A glutamate on a helix of the target, the methylated-DNA--protein-cysteine methyltransferase of Lachancea, lay at the centre of the modelled site, hydrogen-bonded to the backbone of four consecutive residues of a nanobody. All structures and outcomes here were computed rather than measured, and are at best plausible estimates.

Target sequence: MSKTLLYTFAEGQLGRCMLVVDEYSNNLVYVNSGNDNQLIQVVKNLIKRQSQNSKISYVLREDLDNELVELSVIIANLLDGKRTAPIKYEYLYGTDFQRKVWDELYKIPWGCTTTYHRLARQIGSPNSYRAVANACGANPLLMVIPCHRVLSSNGTLGGFKGGVQMKRQLLAAEKCFKSSERSNAVRFSPLGNGSEYPNIC

Starting nanobody: QVQLQESGGGLVQPGGSLRLSCAASGTIRKFNRMGWYRQAPGKERELVASIGFWGITEYAESVEGRFTISRDNVKNTLYLQMNSLKPEDTAMYYCRDDATGSWGQGTQVTVSS

Residues were numbered sequentially along each chain, not by an antibody scheme. The glutamate was the target's Glu70, and its partners were Phe53, Trp54, Gly55 and Ile56 in the binder's CDR2 loop. Lys30 and Phe31 in CDR1 met an adjacent patch. Each step introduced mutations into the incumbent, the best binder so far, and was compared with it.

Step 1, leucine in place of Phe31, ranked far worse. The phenyl ring had rested against the target's Val21, Asn26, Glu67 and Leu68. The variant could not be placed reliably on the target, so its contacts offered no explanation.

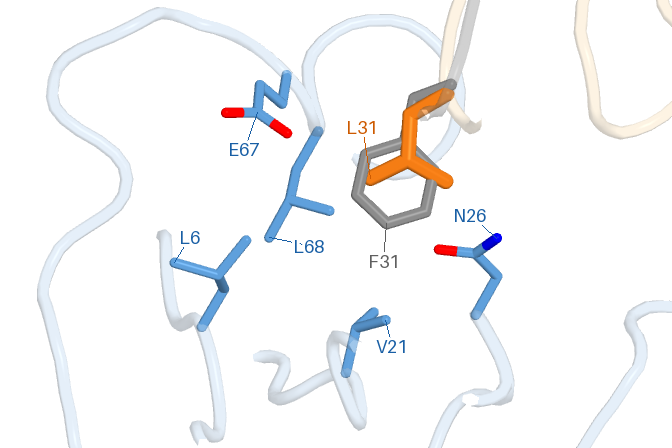
Leucine in place of Phe31 near target Val21, Asn26, Glu67 and Leu68, with the old side chain gray, the new one orange and target residues blue. Each close-up shows one of several predicted models, with close polar atoms joined by dashes; the text counts only contacts that most of the models share.

Step 2 put leucine in place of Gly52 and lysine in place of Trp54, and predicted binding was greatly reduced. Gly52 had only grazed the target's Glu70, whereas Trp54 had covered Leu68, Glu70 and Leu71. No dependable pose emerged. A charged lysine probably suited those leucines poorly, although added bulk at position 52 may also have mattered.

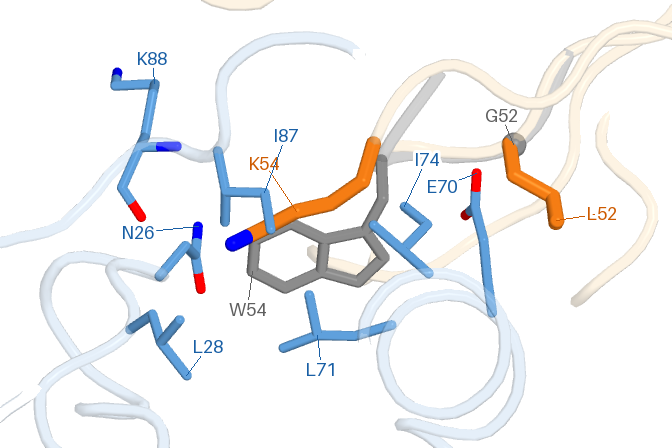
Leucine in place of Gly52 and lysine in place of Trp54, overlaid on the earlier pose near target Asn26, Glu70 and Leu71.

In step 3, lysine in place of Gly52 and asparagine in place of Trp54 were predicted to destabilize the complex severely. The binding mode was again uncertain. A small polar amide would not be expected to match the indole's broad hydrophobic face, but the two mutations were not separated.

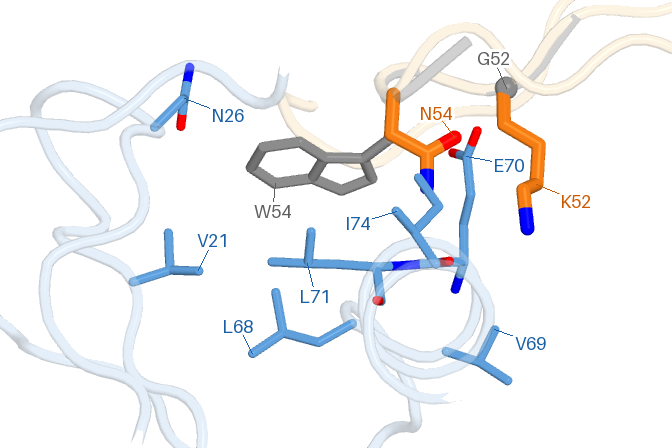
Lysine in place of Gly52 and asparagine in place of Trp54, overlaid on the earlier pose near target Leu68, Glu70 and Leu71.

With histidine in place of both Lys30 and Gly52, step 4 ranked far worse. Lys30 had lain against the target's Glu23, and the variant had no credible placement. A mostly neutral imidazole may have weakened the attraction to this acidic patch, or a ring at position 52 may have crowded CDR2.

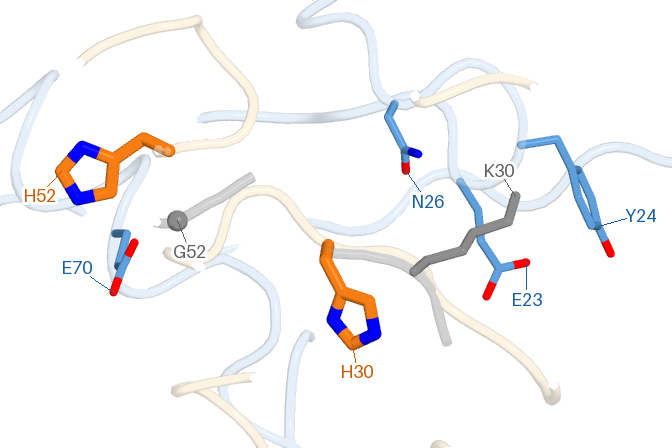
Histidine in place of both Lys30 and Gly52, with target Glu23, Tyr24, Asn26 and Glu70.

Step 5 combined isoleucine in place of Gly55 with valine in place of Ile56, and predicted binding was sharply reduced. Both original residues had bonded to the target's Glu70 through their backbones, and Ile56 had also contacted Val73 and Ile74. The new pose was unresolved. Glycine permits backbone angles that branched residues resist, so the loop may have lost its shape.

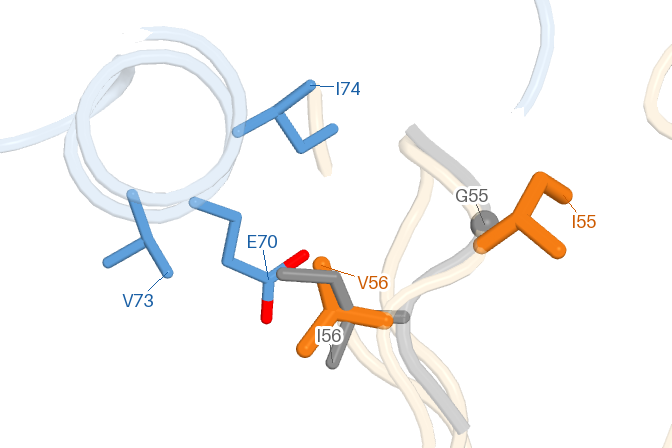
Isoleucine in place of Gly55 and valine in place of Ile56, with target Glu70, Val73 and Ile74.

Phenylalanine in place of Ile56, in step 6, ranked worse. Isoleucine had fitted against the target's Glu70, Val73 and Ile74, while the aromatic variant yielded no trustworthy pose. A rigid ring was perhaps the wrong shape for this part of the helix.

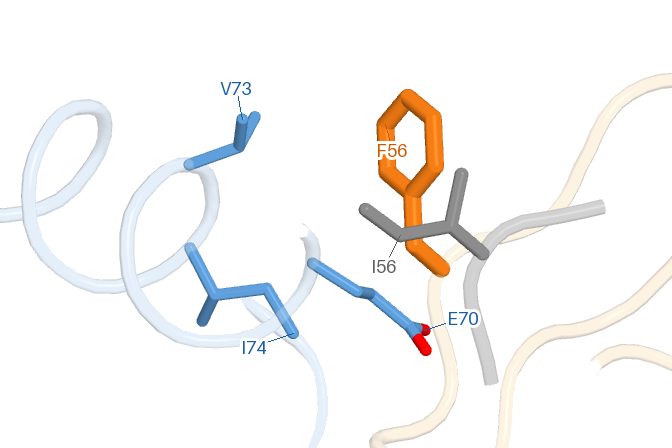
Phenylalanine in place of Ile56, with target Glu70, Val73 and Ile74.

Step 7, isoleucine in place of Lys30 and histidine in place of Gly55, was predicted to destabilize the complex strongly. Without a reliable pose, the former contacts with the target's Glu23 and Glu70 could not be traced. Either the lost positive charge or strain in CDR2 could have been responsible.

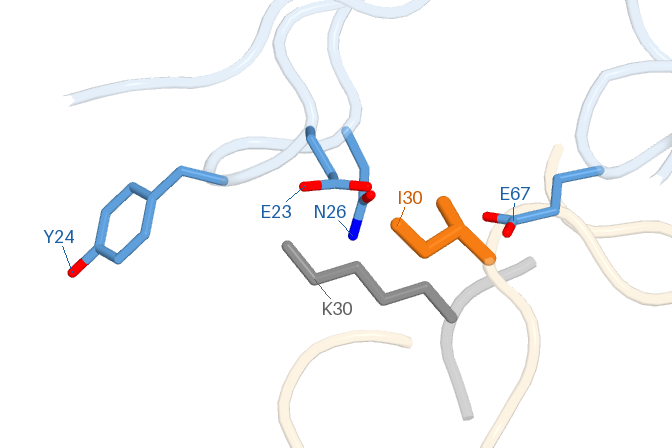
Isoleucine in place of Lys30, with target Glu23, Tyr24, Asn26 and Glu67.

Step 8 introduced tyrosine in place of Gly52 and alanine in place of Gly55, and ranked far worse. Both glycines had been near the target's Glu70, and the variant found no convincing position. The loop may have needed the small size or flexibility of at least one of them.

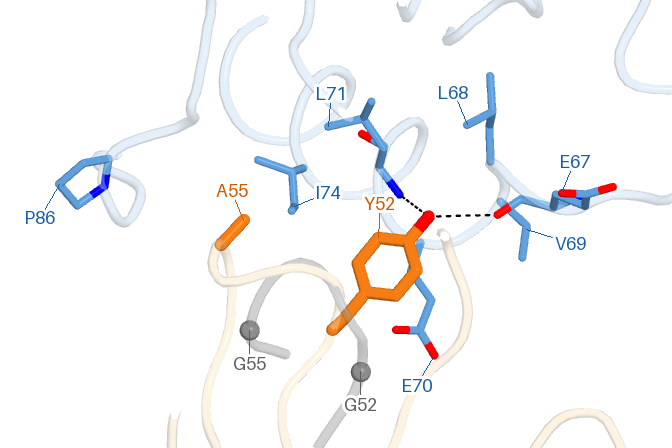
Tyrosine in place of Gly52 and alanine in place of Gly55, with target Glu67, Glu70, Leu71 and Ile74.

In step 9, histidine in place of Phe31 and phenylalanine in place of Trp54 greatly reduced predicted binding. The original rings had both touched the target's Leu68, and the new arrangement was poorly defined. Smaller rings may have covered this nonpolar surface less well, though neither mutation could be blamed alone.

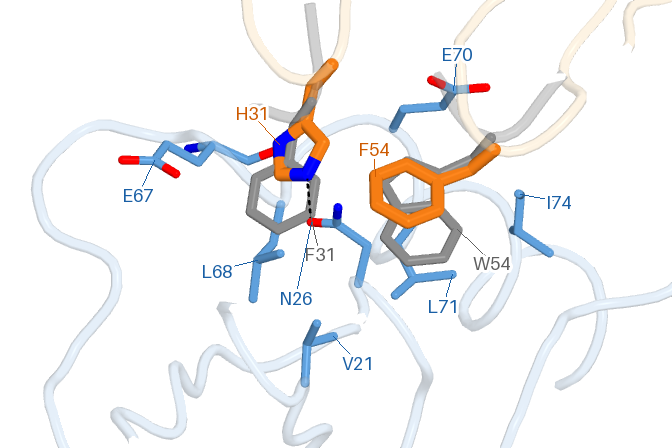
Histidine in place of Phe31 and phenylalanine in place of Trp54, with target Val21, Asn26, Leu68 and Leu71.

Step 10, glycine in place of Phe31, ranked better and replaced the starting design as the incumbent. Gly31 only brushed the target's Asn66 and Glu67, but other binder residues gained contacts. Lys30 traded its packing against the target's Glu23 for packing against Asn26 and Glu67, and added a hydrogen bond to Asn26. Trp54 now also reached the target's Val21 and Asn26 and bonded to the backbone of Glu67. Removing the side chain apparently made room for these two residues, which leucine presumably had not done.

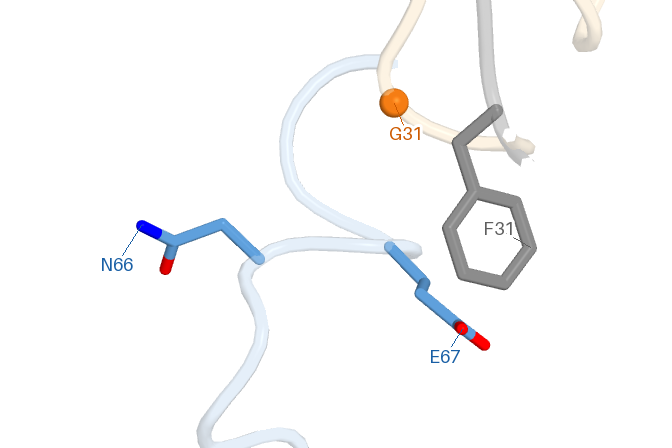
Glycine in place of Phe31, with the old binder overlaid on the new pose near target Asn66 and Glu67.

Step 11 put histidine in place of Arg33 and tyrosine in place of Trp54, and was predicted to destabilize the complex markedly. Position 33 lost a marginal contact with the target's Glu70. Tyr54 kept the backbone bond to Glu70 and still lay against Leu68, Glu70 and Leu71, but lacked tryptophan's contacts with the target's Val21, Asn26 and Glu67. That smaller footprint was the likelier cause, although it was not isolated.

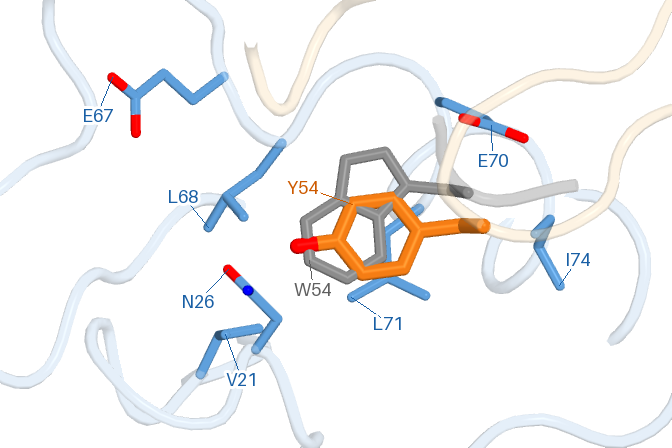
Tyrosine in place of Trp54, with target Val21, Asn26, Glu67, Leu68, Glu70 and Leu71.

Isoleucine in place of Phe53 ranked far worse in step 12. Phe53 had leaned on the target's Asn26 while its backbone bonded to Glu70, and no firm pose was found without it. Branching close to the backbone may have distorted the loop, or the flat ring may have fitted Asn26 better.

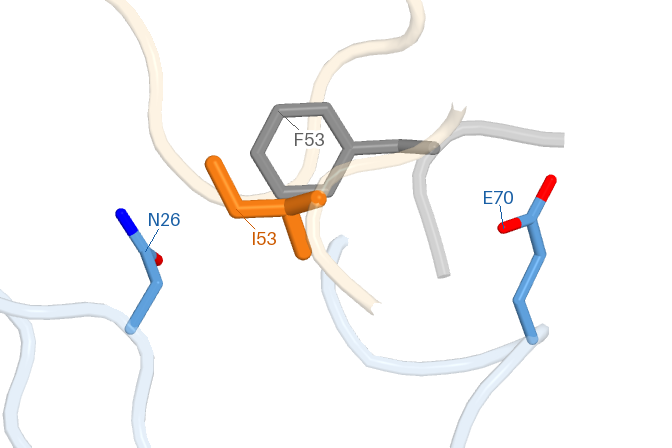
Isoleucine in place of Phe53, with target Asn26 and Glu70.

Step 13 combined arginine in place of Lys30 with leucine in place of Ile56, and predicted binding was improved. Both mutations were carried forward. Arg30 kept lysine's hydrogen bonds to the target's Asn26 and the backbone of Glu23, no longer packed against Asn26, and added a salt bridge to Glu67. Leu56 made the same contacts as isoleucine. The guanidinium group, which can engage several partners at once, was a plausible source of the gain, but leucine may have contributed.

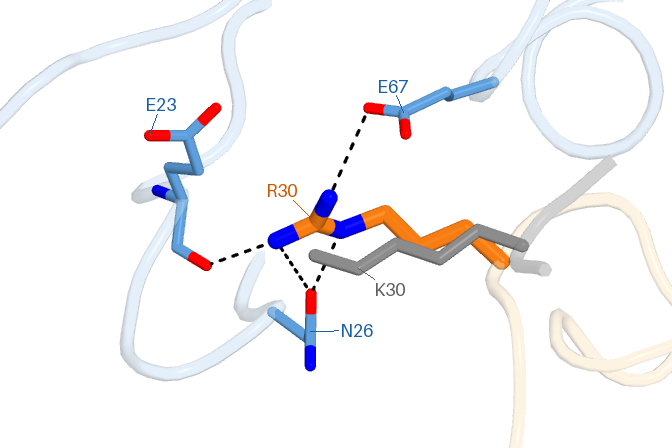
Arginine in place of Lys30, with target Glu23, Asn26 and Glu67.

In step 14, glutamate in place of Gly55 ranked worse. The new side chain formed a salt bridge with the target's Lys88, but the backbone hydrogen bond to Glu70 disappeared. The ion pair seemingly did not make up for disturbing the loop around that glutamate.

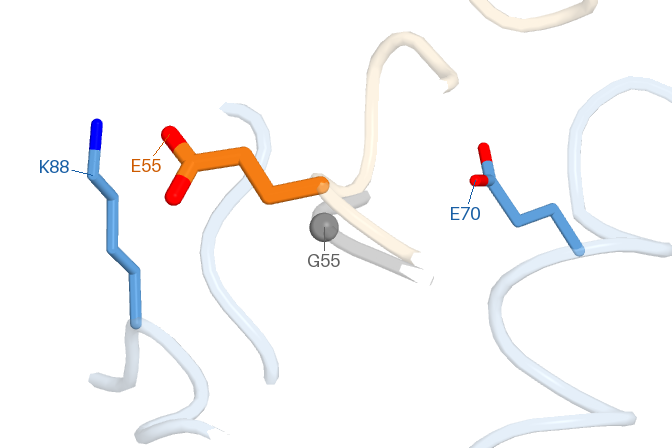
Glutamate in place of Gly55, with target Glu70 and Lys88.

Step 15, aspartate in place of Gly52, greatly reduced predicted binding. Glycine had sat just within reach of the target's Glu70, and the variant could not be positioned with confidence. Charge repulsion was possible, but crowding or altered loop geometry would also fit the paired mutations tried here.

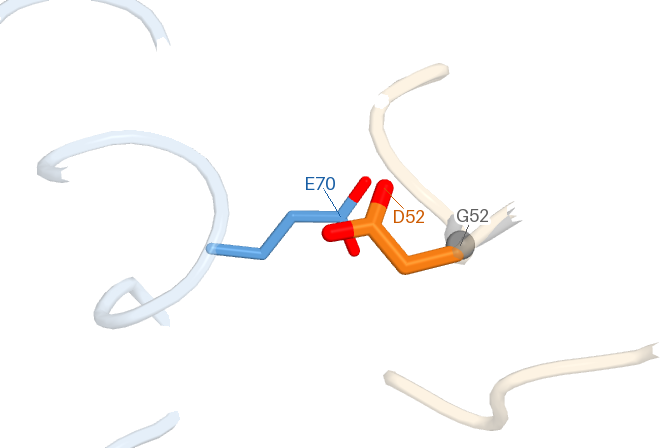
Aspartate in place of Gly52, overlaid on the earlier pose beside target Glu70.

With serine in place of Thr100 in step 16, predicted binding was essentially unchanged, and the incumbent was kept. Neither residue at this CDR3 position made a persistent contact with the target, so the lost methyl group probably mattered little.

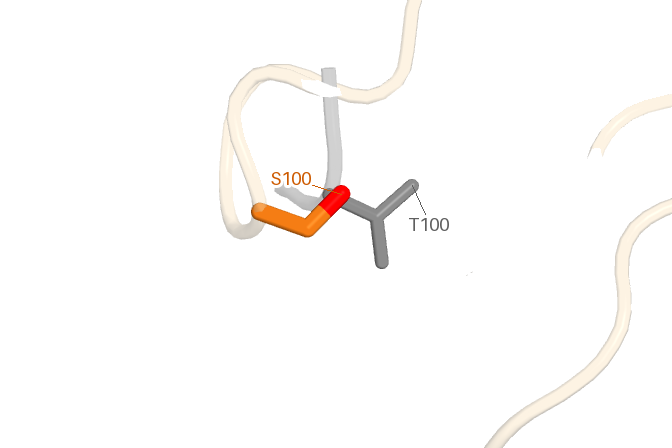
Serine in place of Thr100, with no target residue close enough to be drawn.

Step 17, threonine in place of Arg33 and aspartate in place of Ala99, ranked about the same and was not adopted. The faint contact between Arg33 and the target's Glu70 vanished, and position 99 stayed off the interface. Elsewhere, the binder's Arg29 gained a hydrogen bond to the backbone of the target's Asp65, without a net benefit.

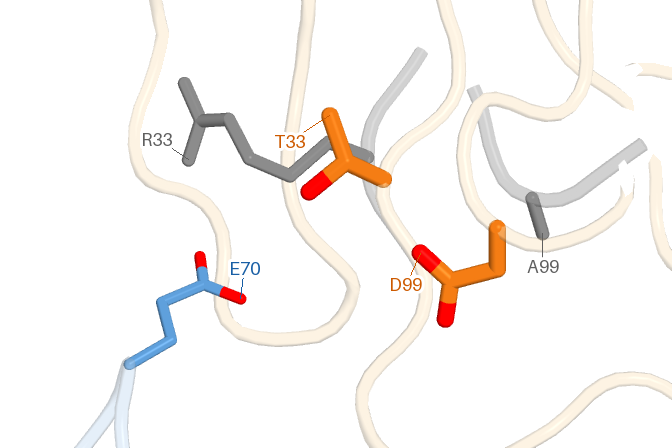
Threonine in place of Arg33 and aspartate in place of Ala99, with target Glu70.

Step 18 put glutamate in place of Asp98 and aspartate in place of Ala99, and was predicted to stabilize the complex. Both mutations were retained. Neither CDR3 position touched the target consistently before or after. The binder's Arg29 again bonded to the backbone of the target's Asp65, but that bond had also appeared in step 17, so the contacts did not explain the improvement.

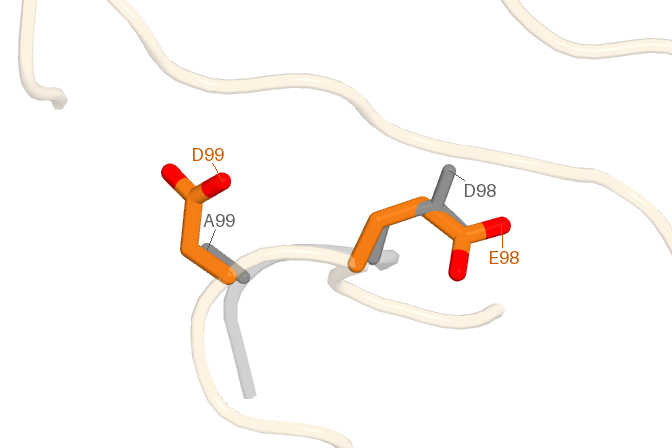
Glutamate in place of Asp98 and aspartate in place of Ala99, with no target residue close enough to be drawn.

The best design overall came from step 18 and carried Arg30, Gly31, Leu56, Glu98 and Asp99. It ranked far better than the starting nanobody, and its interface was predicted with moderate confidence.

Final nanobody: QVQLQESGGGLVQPGGSLRLSCAASGTIRRGNRMGWYRQAPGKERELVASIGFWGLTEYAESVEGRFTISRDNVKNTLYLQMNSLKPEDTAMYYCRDEDTGSWGQGTQVTVSS

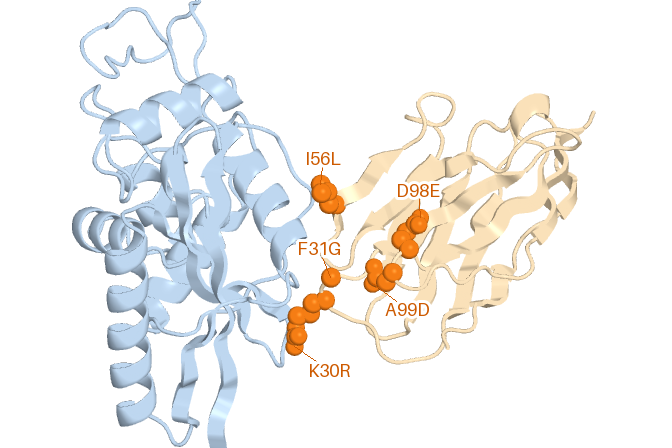
The whole final complex, with the target pale blue, the binder pale orange and the side chains that differ from the start as orange spheres.

Taken together, the predictions favored a binder whose backbone at positions 53 to 56 cradled the target's Glu70, with glycine at 52 and 55. They favored phenylalanine at 53 against the target's Asn26, tryptophan at 54 spanning Val21, Leu68 and Leu71, and leucine or isoleucine at 56 against Val73 and Ile74. In CDR1, the preferred combination was glycine at 31 and a long cationic hydrogen-bond donor, arginine, at 30, facing the target's Glu23, Asn26 and Glu67. Glutamate at 98 with aspartate at 99 was also favored, for no evident structural reason. The changes to avoid were side chains at 52 or 55, leucine at 31, isoleucine at 53 and phenylalanine at 56 and, on the evidence of paired mutations only, loss of the tryptophan at 54 or the positive charge at 30.